Designing a minibinder against an Aeromonas DUF2513 protein

The target is a DUF2513 domain-containing protein from Aeromonas.

Target sequence: MRKDIDFIKRYLNVFIESDAPYVSMHELIDSGFPIEDETVFFHFLLLVEEGYISSVNLERGDLEKLGVHFISARRPVDWTNTPIRITNDGMEFLESINNDDVFEKLKSIGTQPLSVIKEVGIELIKSYAKKKFGLE

Starting binder sequence: NPFERLEAQRERLERIVEELESGEISPERFDQLLDSIIVYLHRLKRQNDNEELDRQIERVLERIRQYRRRYFHLYREWRRRHHHQ

Predicted starting complex, target first:
């Protein structure tokens, strides 16, 4: 299954638009991101692996702490309504891809690791800022 | 006995479904109780290396998924009425 950075952008924006410092699994489902969906689950795993989302206790890389319960390869989905937060790394990633011109260029490298996409996005933002403010 | 513990959770599940349908508990409370059963069953599965127990646990988990889908609209309505006016 391939990464979809537009999907990731939409997913992470649920956290930014929340009035609380966290989002529940029910809120993600209501926003169109049910964890039982294989595309949602695939991207959820990537975000957990990169540390872009965590538990409210700042725990990273632990699916059970984020309310996802599976141990076998059969099905990705039992879930509990656990509060989930976007991390500083996740916010930085989202910021790196939120510029429309930058985002369109990043689509061409959408198969690269998320960390590479983030780094290229930051460099593109710096490049556009230099041109806009006459800094080169 | 893990099979006796599983049967207790099955009975608990059917009891809380009846309580939701009768109005004795809110959709929010129902959802919290489902979460506690799910966590318990996954712990029971991890603590016991038993294929028959695993199959029976999976059947209860599937029934929980069915109830959660059936009553999700009640939770969503409850949340709109009671969460941020």
């Amino acid at each position: 299954m391939r990464k979809d950075i537009d999907f990731i952008k939409r997913y992470l924006n649920v956290f930014i638009e929340s009035d609380a410092p966290y989002v529940s699994m029910h809120e993600l489902i209501d926003s169109g991101f049910p964890i039982e969906d294989e595309t949602v689950f695939f991207h959820f795993l990537l975000l957990v692996e990169e540390g872009y989302i965590s538990s409210v206790n700042l725990e990273r890389g632990d699916l059970e702490k984020l309310g996802v319960h599976f141990i076998s390869a059969r099905r990705p989905v039992d879930w509990t309504n656990t509060p989930i937060r976007i991390t500083n790394d996740g916010m930085e990633f989202l910021e790196s891809i939120n510029n429309d011109d930058v985002f369109e260029k990043l689509k061409s490298i959408g198969t690269q690791p998320l960390s590479v996409i983030k780094e290229v996005g930051i460099e593109l933002i710096k490049s556009y800022a230099k041109k806009k403010f006459g800094l080169e | 006995n893990p099979f006796e513990r599983l049967e207790a959770q099955r009975e608990r599940l059917e009891r809380i479904v009846e309580e939701l349908e009768s109005g004795e508990i809110s959709p929010e409370r129902f959802d919290q109780l489902l979460d506690s059963i799910i966590v318990y069953l996954h712990r029971l599965k991890r603590q016991n290396d038993n294929e028959e127990l695993d199959r029976q646990i999976e059947r209860v988990l599937e029934r929980i998924r069915q109830y959660r889908r059936r009553y999700f609209h009640l939770y969503r309505e409850w949340r709109r009425r009671h969460h941020h006016q």

Every structure and every effect on binding described here is predicted by computation rather than measured.

Trial 1 makes R46S+Y75K in the starting design, our first template (the best design so far). Binder R46, on helix 2, forms a salt bridge with target E64, and binder Y75, on helix 3, rests against target H26. Predicted binding is about the same, and the template stays. Neither new residue holds a steady contact, so both original contacts seem dispensable here.

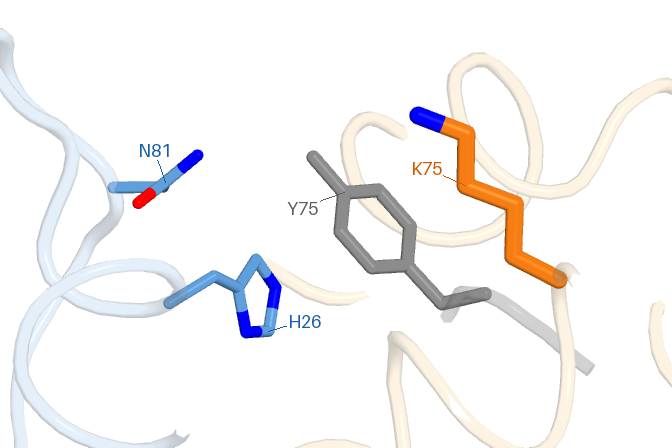
Y75K is shown near target H26 and N81, with the old side chain gray, the new one orange and target residues blue. Dashes in these pictures mark polar contacts in a single prediction; some don't hold up in repeat predictions, and the text doesn't count them.

Trial 2 is E58Q+L61N, on helix 3, where E58 grazes target R74 and L61 lies against target D78. The pair is predicted to weaken binding. The variant cannot be placed reliably on the target, so its contacts are unknown, but polar asparagine may be a poor substitute for leucine's nonpolar surface.

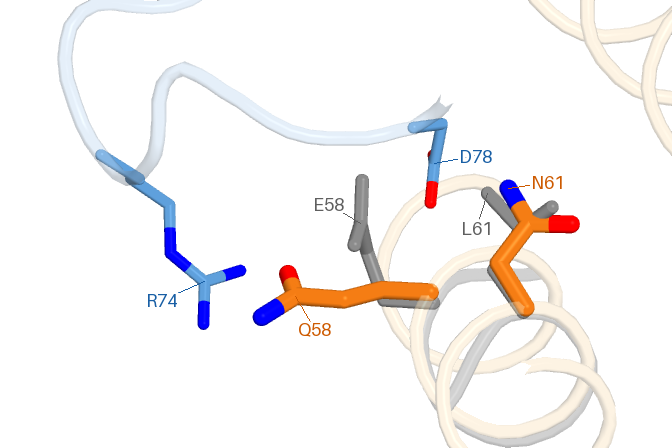
L61N and E58Q are laid onto the template's pose beside target R74 and D78.

Trial 3, L61E+R79N, changes the leucine beside target D78 and a helix 3 arginine that touches target E27. The modelled interaction gets weaker. No dependable binding arrangement emerges, though repulsion between the new glutamate and target D78 is a plausible cause.

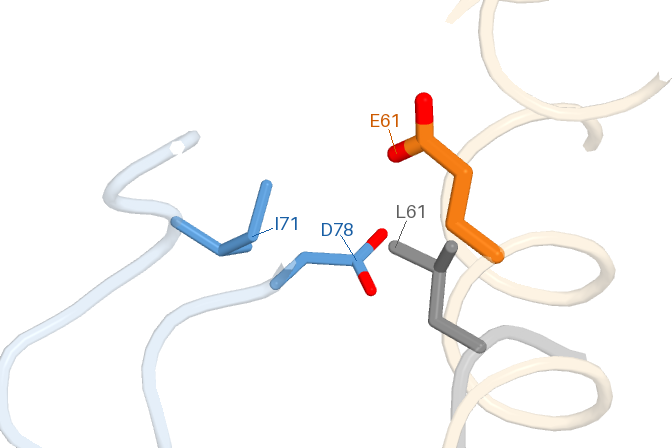
L61E is shown with target I71 and D78.

Trial 4, E58D+R76K, alters helix 3 residues that only brush target R74 and D30, respectively. The prediction hardly moves, and the template stays. Binder D58 has no lasting contact, while K76 forms a salt bridge with target D30. Both mutations conserve charge, which may be why they are tolerated.

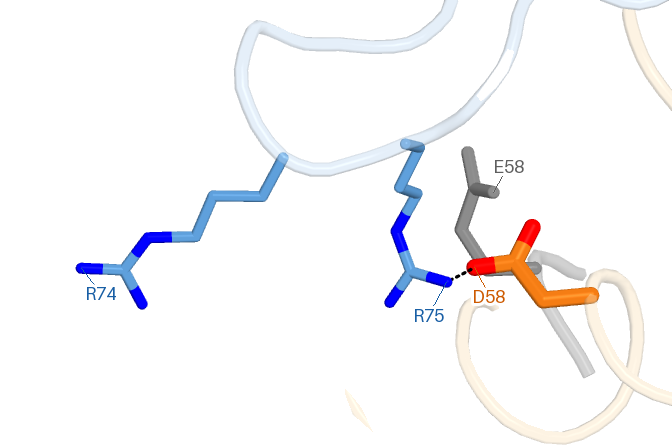
E58D is shown with target R74 and R75.

Trial 5, L61M+R79H, returns to the residues touching target D78 and E27. The variant is level with the template by the score and is not kept. Binder M61 meets target I71 and D78, binder K45 also reaches I71, and H79 only skims target E27. A flexible, nonpolar side chain seems an acceptable replacement for leucine.

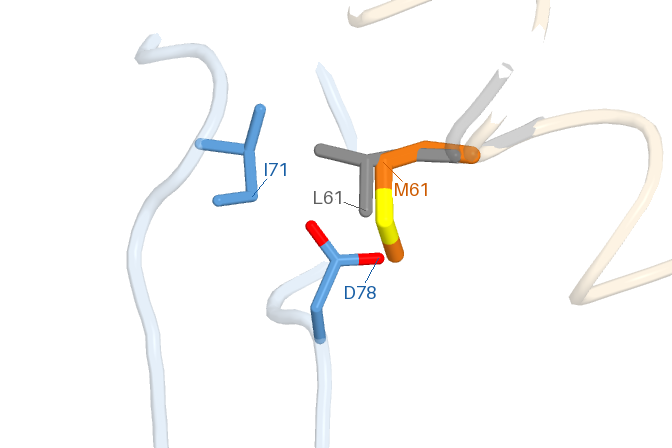
L61M is shown with target I71 and D78.

Trial 6 is R46K+R68Y. Binder R46 pairs with target E64, while R68, on helix 3, lies against target W79 and hydrogen-bonds to its backbone. The result is a predicted loss, with the binder's placement uncertain. Since position 46 tolerates serine in trial 1, suspicion falls on R68Y: a rigid ring may not reproduce arginine's reach to the backbone.

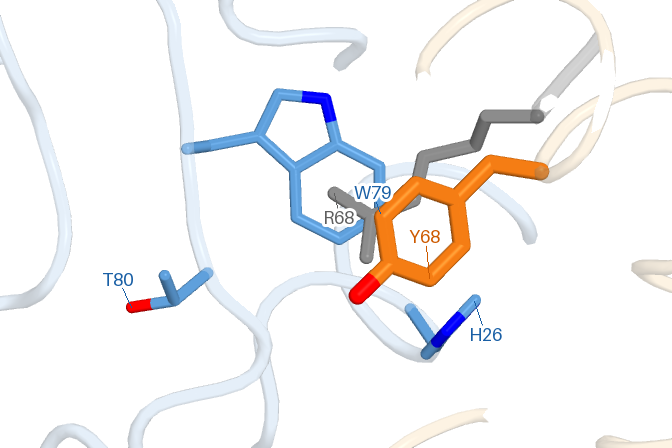
R68Y is shown with target H26, W79 and T80.

Trial 7 is D35H+Y75T. Binder D35, on helix 2, sits against target T80 and N81 and hydrogen-bonds to the N81 backbone, while Y75 touches target H26. By the model, this variant is far less likely to bind, and it has no reliable pose. Position 75 has already tolerated a change, so replacing the small, charged aspartate with a ring is the likelier cause.

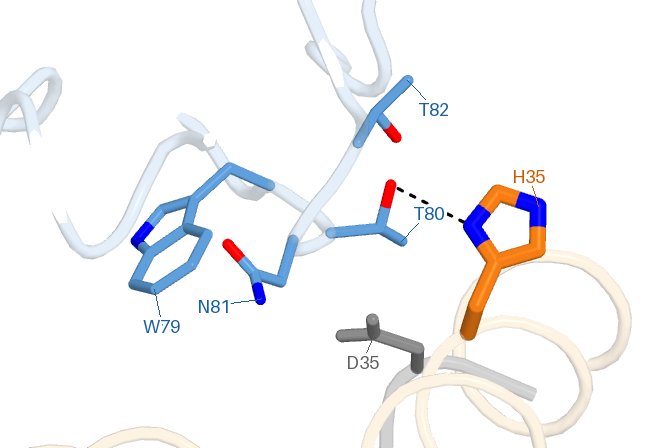
D35H is shown with target W79, T80, N81 and T82.

Trial 8, R46I+Y75S, again replaces the partners of target E64 and H26. Predicted binding is essentially unchanged, and the template stays. Both contacts become marginal. Target H26 also loses its hydrogen bond with binder D31 and its contact with F72, but gains one with R79. This patch appears forgiving.

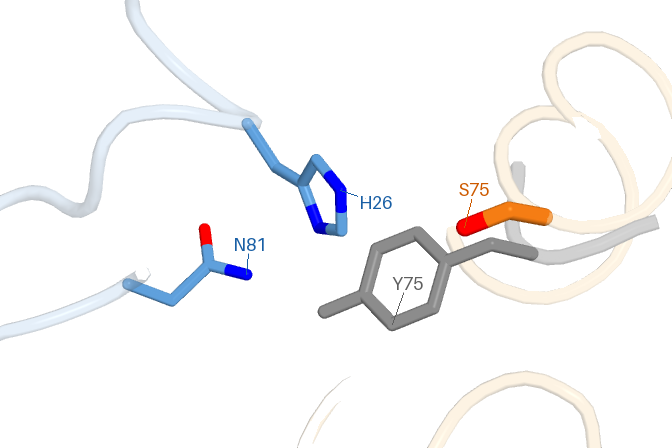
Y75S is shown with target H26 and N81.

Trial 9, D35N+L61Y, changes the aspartate at target T80 and N81 and the leucine at target D78. A large predicted loss follows, and no pose can be trusted. Asparagine keeps aspartate's shape without its charge, and tyrosine may be too bulky at position 61. Either could be responsible.

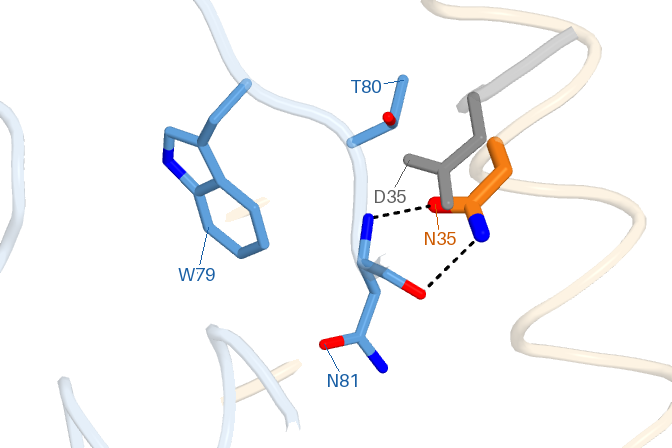
D35N is shown with target W79, T80 and N81.

Trial 10, D35S+R68I, replaces the side chains that hydrogen-bond to the target backbone at N81 and W79. The modelled interaction gets much weaker. Contacts cannot be assigned with confidence, but isoleucine's side chain cannot hydrogen-bond and serine is short and neutral, so both links may be lost.

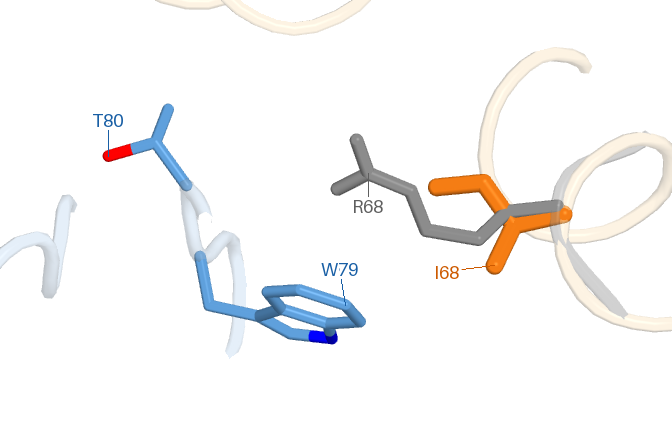
R68I is laid onto the template's pose beside target W79 and T80.

Trial 11, F72R+Y75R, replaces two aromatic residues on helix 3. Both touch target H26, and F72 also meets target I29. The pair is predicted to strengthen binding, and the variant becomes the template. Both arginines form salt bridges with target D30, and binder R75 touches and hydrogen-bonds to H26. Elsewhere, binder E58 meets target R75, and binder R65 gains a salt bridge to target E36 and a hydrogen bond to the P76 backbone. Positive charge near D30 probably helps, though neither mutation is tested alone.

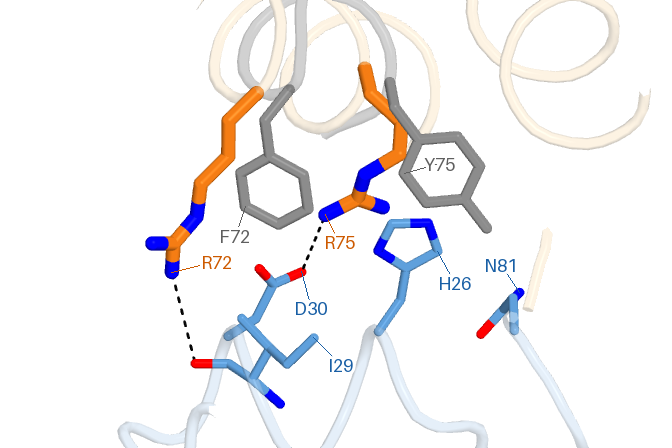
Y75R and F72R are shown with target H26, I29, D30 and N81.

Trial 12 is K45Y+R75Y. Binder K45, on helix 2, leans on target I71, and binder R75 engages target H26 and D30. This variant is superior by the score and becomes the template. Y45 lies against I71, plausibly offering it a broader nonpolar face. The restored Y75 touches H26 and hydrogen-bonds to target N81. Binder R72 adds hydrogen bonds to H26 and contact with target I29, while R65 loses its links to target E36 and P76. Arginine at binder position 75 therefore seems unnecessary.

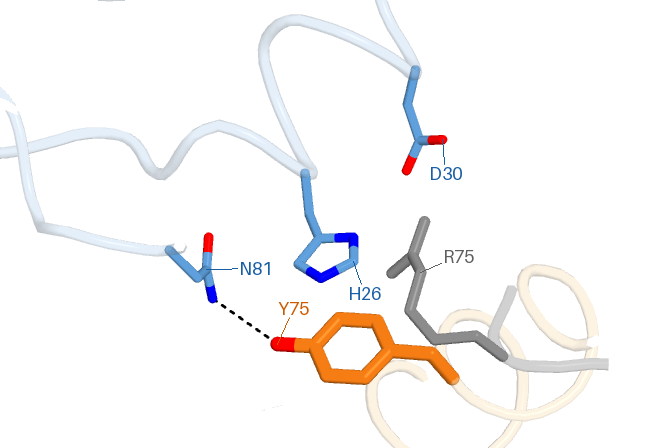
Binder mutation R75Y is shown with target H26, D30 and N81.

Trial 13, E11Q+I16A, alters two helix 1 residues with no lasting hold on the target. There is no clear predicted change, and neither mutation is kept. The new residues also stay out of the interface, and binder R72 loses its hydrogen bond to the target H26 backbone at no evident cost.

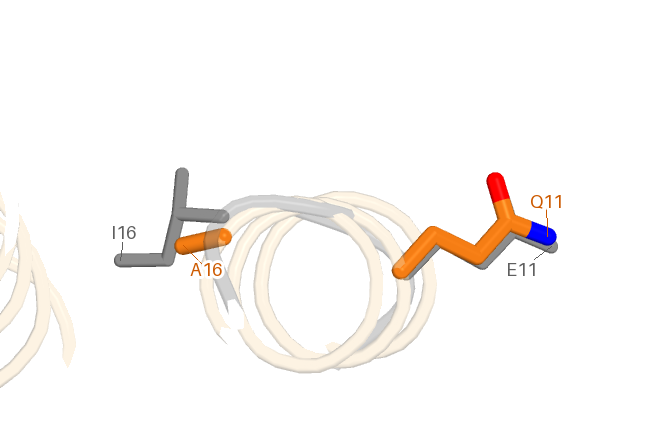
E11Q and I16A are shown, with no target residue near enough to draw.

Trial 14, R12A+R69K, changes a residue each on helices 1 and 3, neither in steady contact with the target. It brings a predicted gain, and both mutations enter the template. Neither new residue engages the target. Binder E58 shifts its salt bridge from target R75 to R74, and binder E62 pairs with target R75. Binder R65 loses its salt bridge to target D78, and Y75 its hydrogen bond to target N81. The effect may be indirect, and the contacts do not readily explain it.

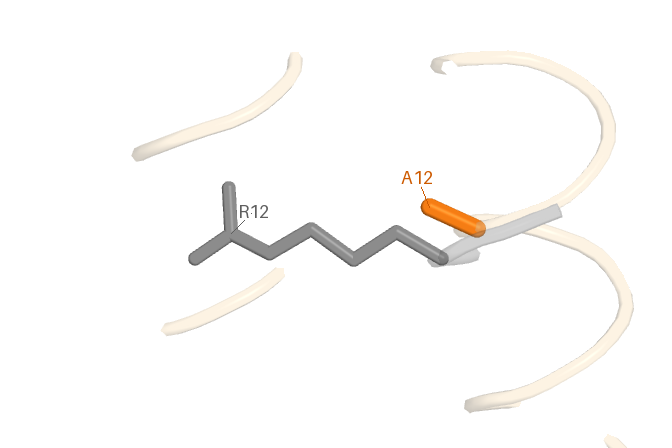
R12A is shown, with no target residue near enough to draw.

Trial 15 is I38L+R76H. Binder I38, on helix 2, rests on target T80, and R76 now forms a salt bridge with target D30. By the model, the variant is less likely to bind. L38 meets target H69 and D78 instead, and H76 trades the salt bridge for a hydrogen bond. Binder L61 leaves D78, and nearby salt bridges rearrange. Altered branching at 38 or lost charge at 76 could each contribute.

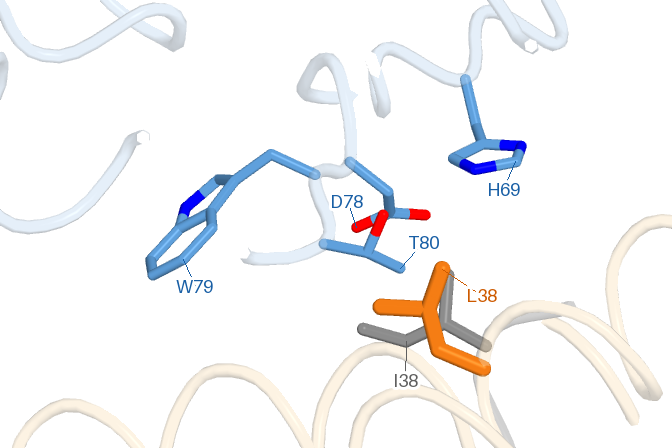
I38L is shown with target H69, D78, W79 and T80.

Trial 16, R72H+R79M, replaces one arginine lying against target I29 and another now paired with target D30. The modelled interaction holds steady, and the template stays. M79 makes no persistent contact, but binder H72 hydrogen-bonds to target H26 and D30, and Y75 regains its bond to target N81. These bonds may offset the missing salt bridge.

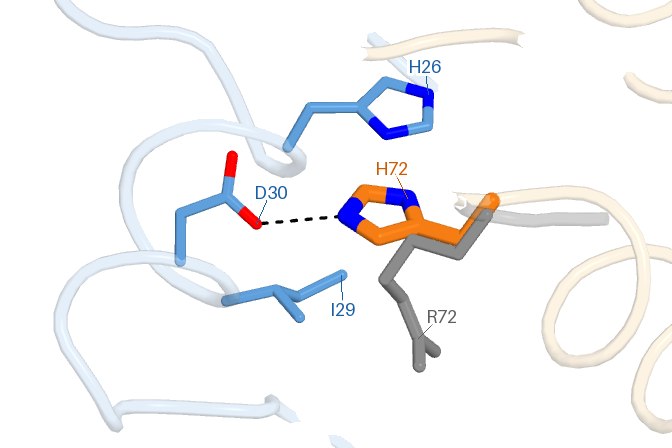
R72H is shown with target H26, I29 and D30.

Trial 17 is D35N+E62S. Binder D35 touches target T80 and bonds to the N81 backbone, while E62, on helix 3, pairs with target R75. The mutations are predicted to weaken binding greatly. N35 keeps the aspartate's contacts, but S62 lets go of the target. Binder E58 loses its salt bridge to target R74, although R65 regains one to target D78. Both mutations remove negative charge, which may matter at either site even where a hydrogen bond survives.

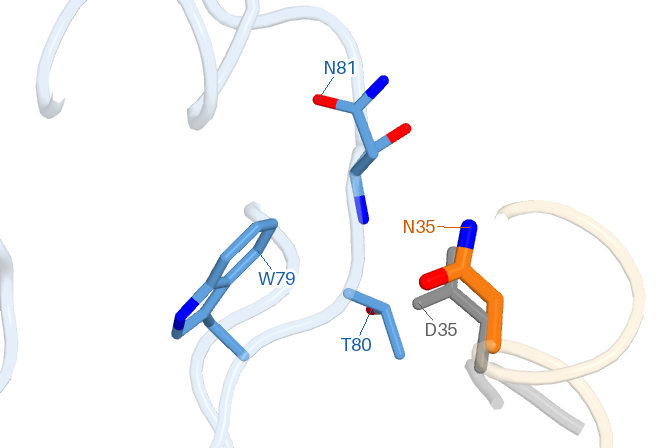
D35N is shown with target W79, T80 and N81.

The best design is the template from trial 14, which carries R12A+K45Y+R69K+F72R. It is far superior to the start by the score, and its interface is predicted with confidence.

Final binder sequence: NPFERLEAQREALERIVEELESGEISPERFDQLLDSIIVYLHRLYRQNDNEELDRQIERVLERIRQYRKRYRHLYREWRRRHHHQ

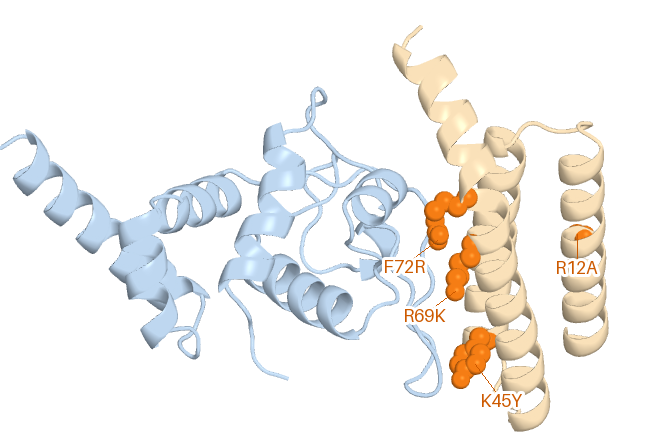
The final complex is shown with the target pale blue, the binder pale orange and the side chains that differ from the start as orange spheres.

The predictions favor a binder that meets this target with helices 2 and 3. On helix 2, they favor aspartate at 35, against target T80 and the N81 backbone. Every replacement tried accompanies a large predicted loss, though always alongside a second mutation. They also favor isoleucine at 38 against target T80 and tyrosine at 45 against target I71, again on evidence from pairs. Binder D31 and H42 hydrogen-bond to target H26 and D78, respectively, but are untested.

On helix 3, the predictions favor acidic residues at 58 and 62 facing target R74 and R75, leucine or methionine at 61, and arginine at 68 along target W79. Near target D30, they favor arginine or hydrogen-bonding histidine at 72 and a positive charge at 76. Binder positions 46, 75 and 79 appear more permissive. The changes to avoid, by the model, are removing the charge at 35, placing a polar or bulky aromatic residue at 61, and exchanging the arginine at 68 for a ring or a branched nonpolar side chain.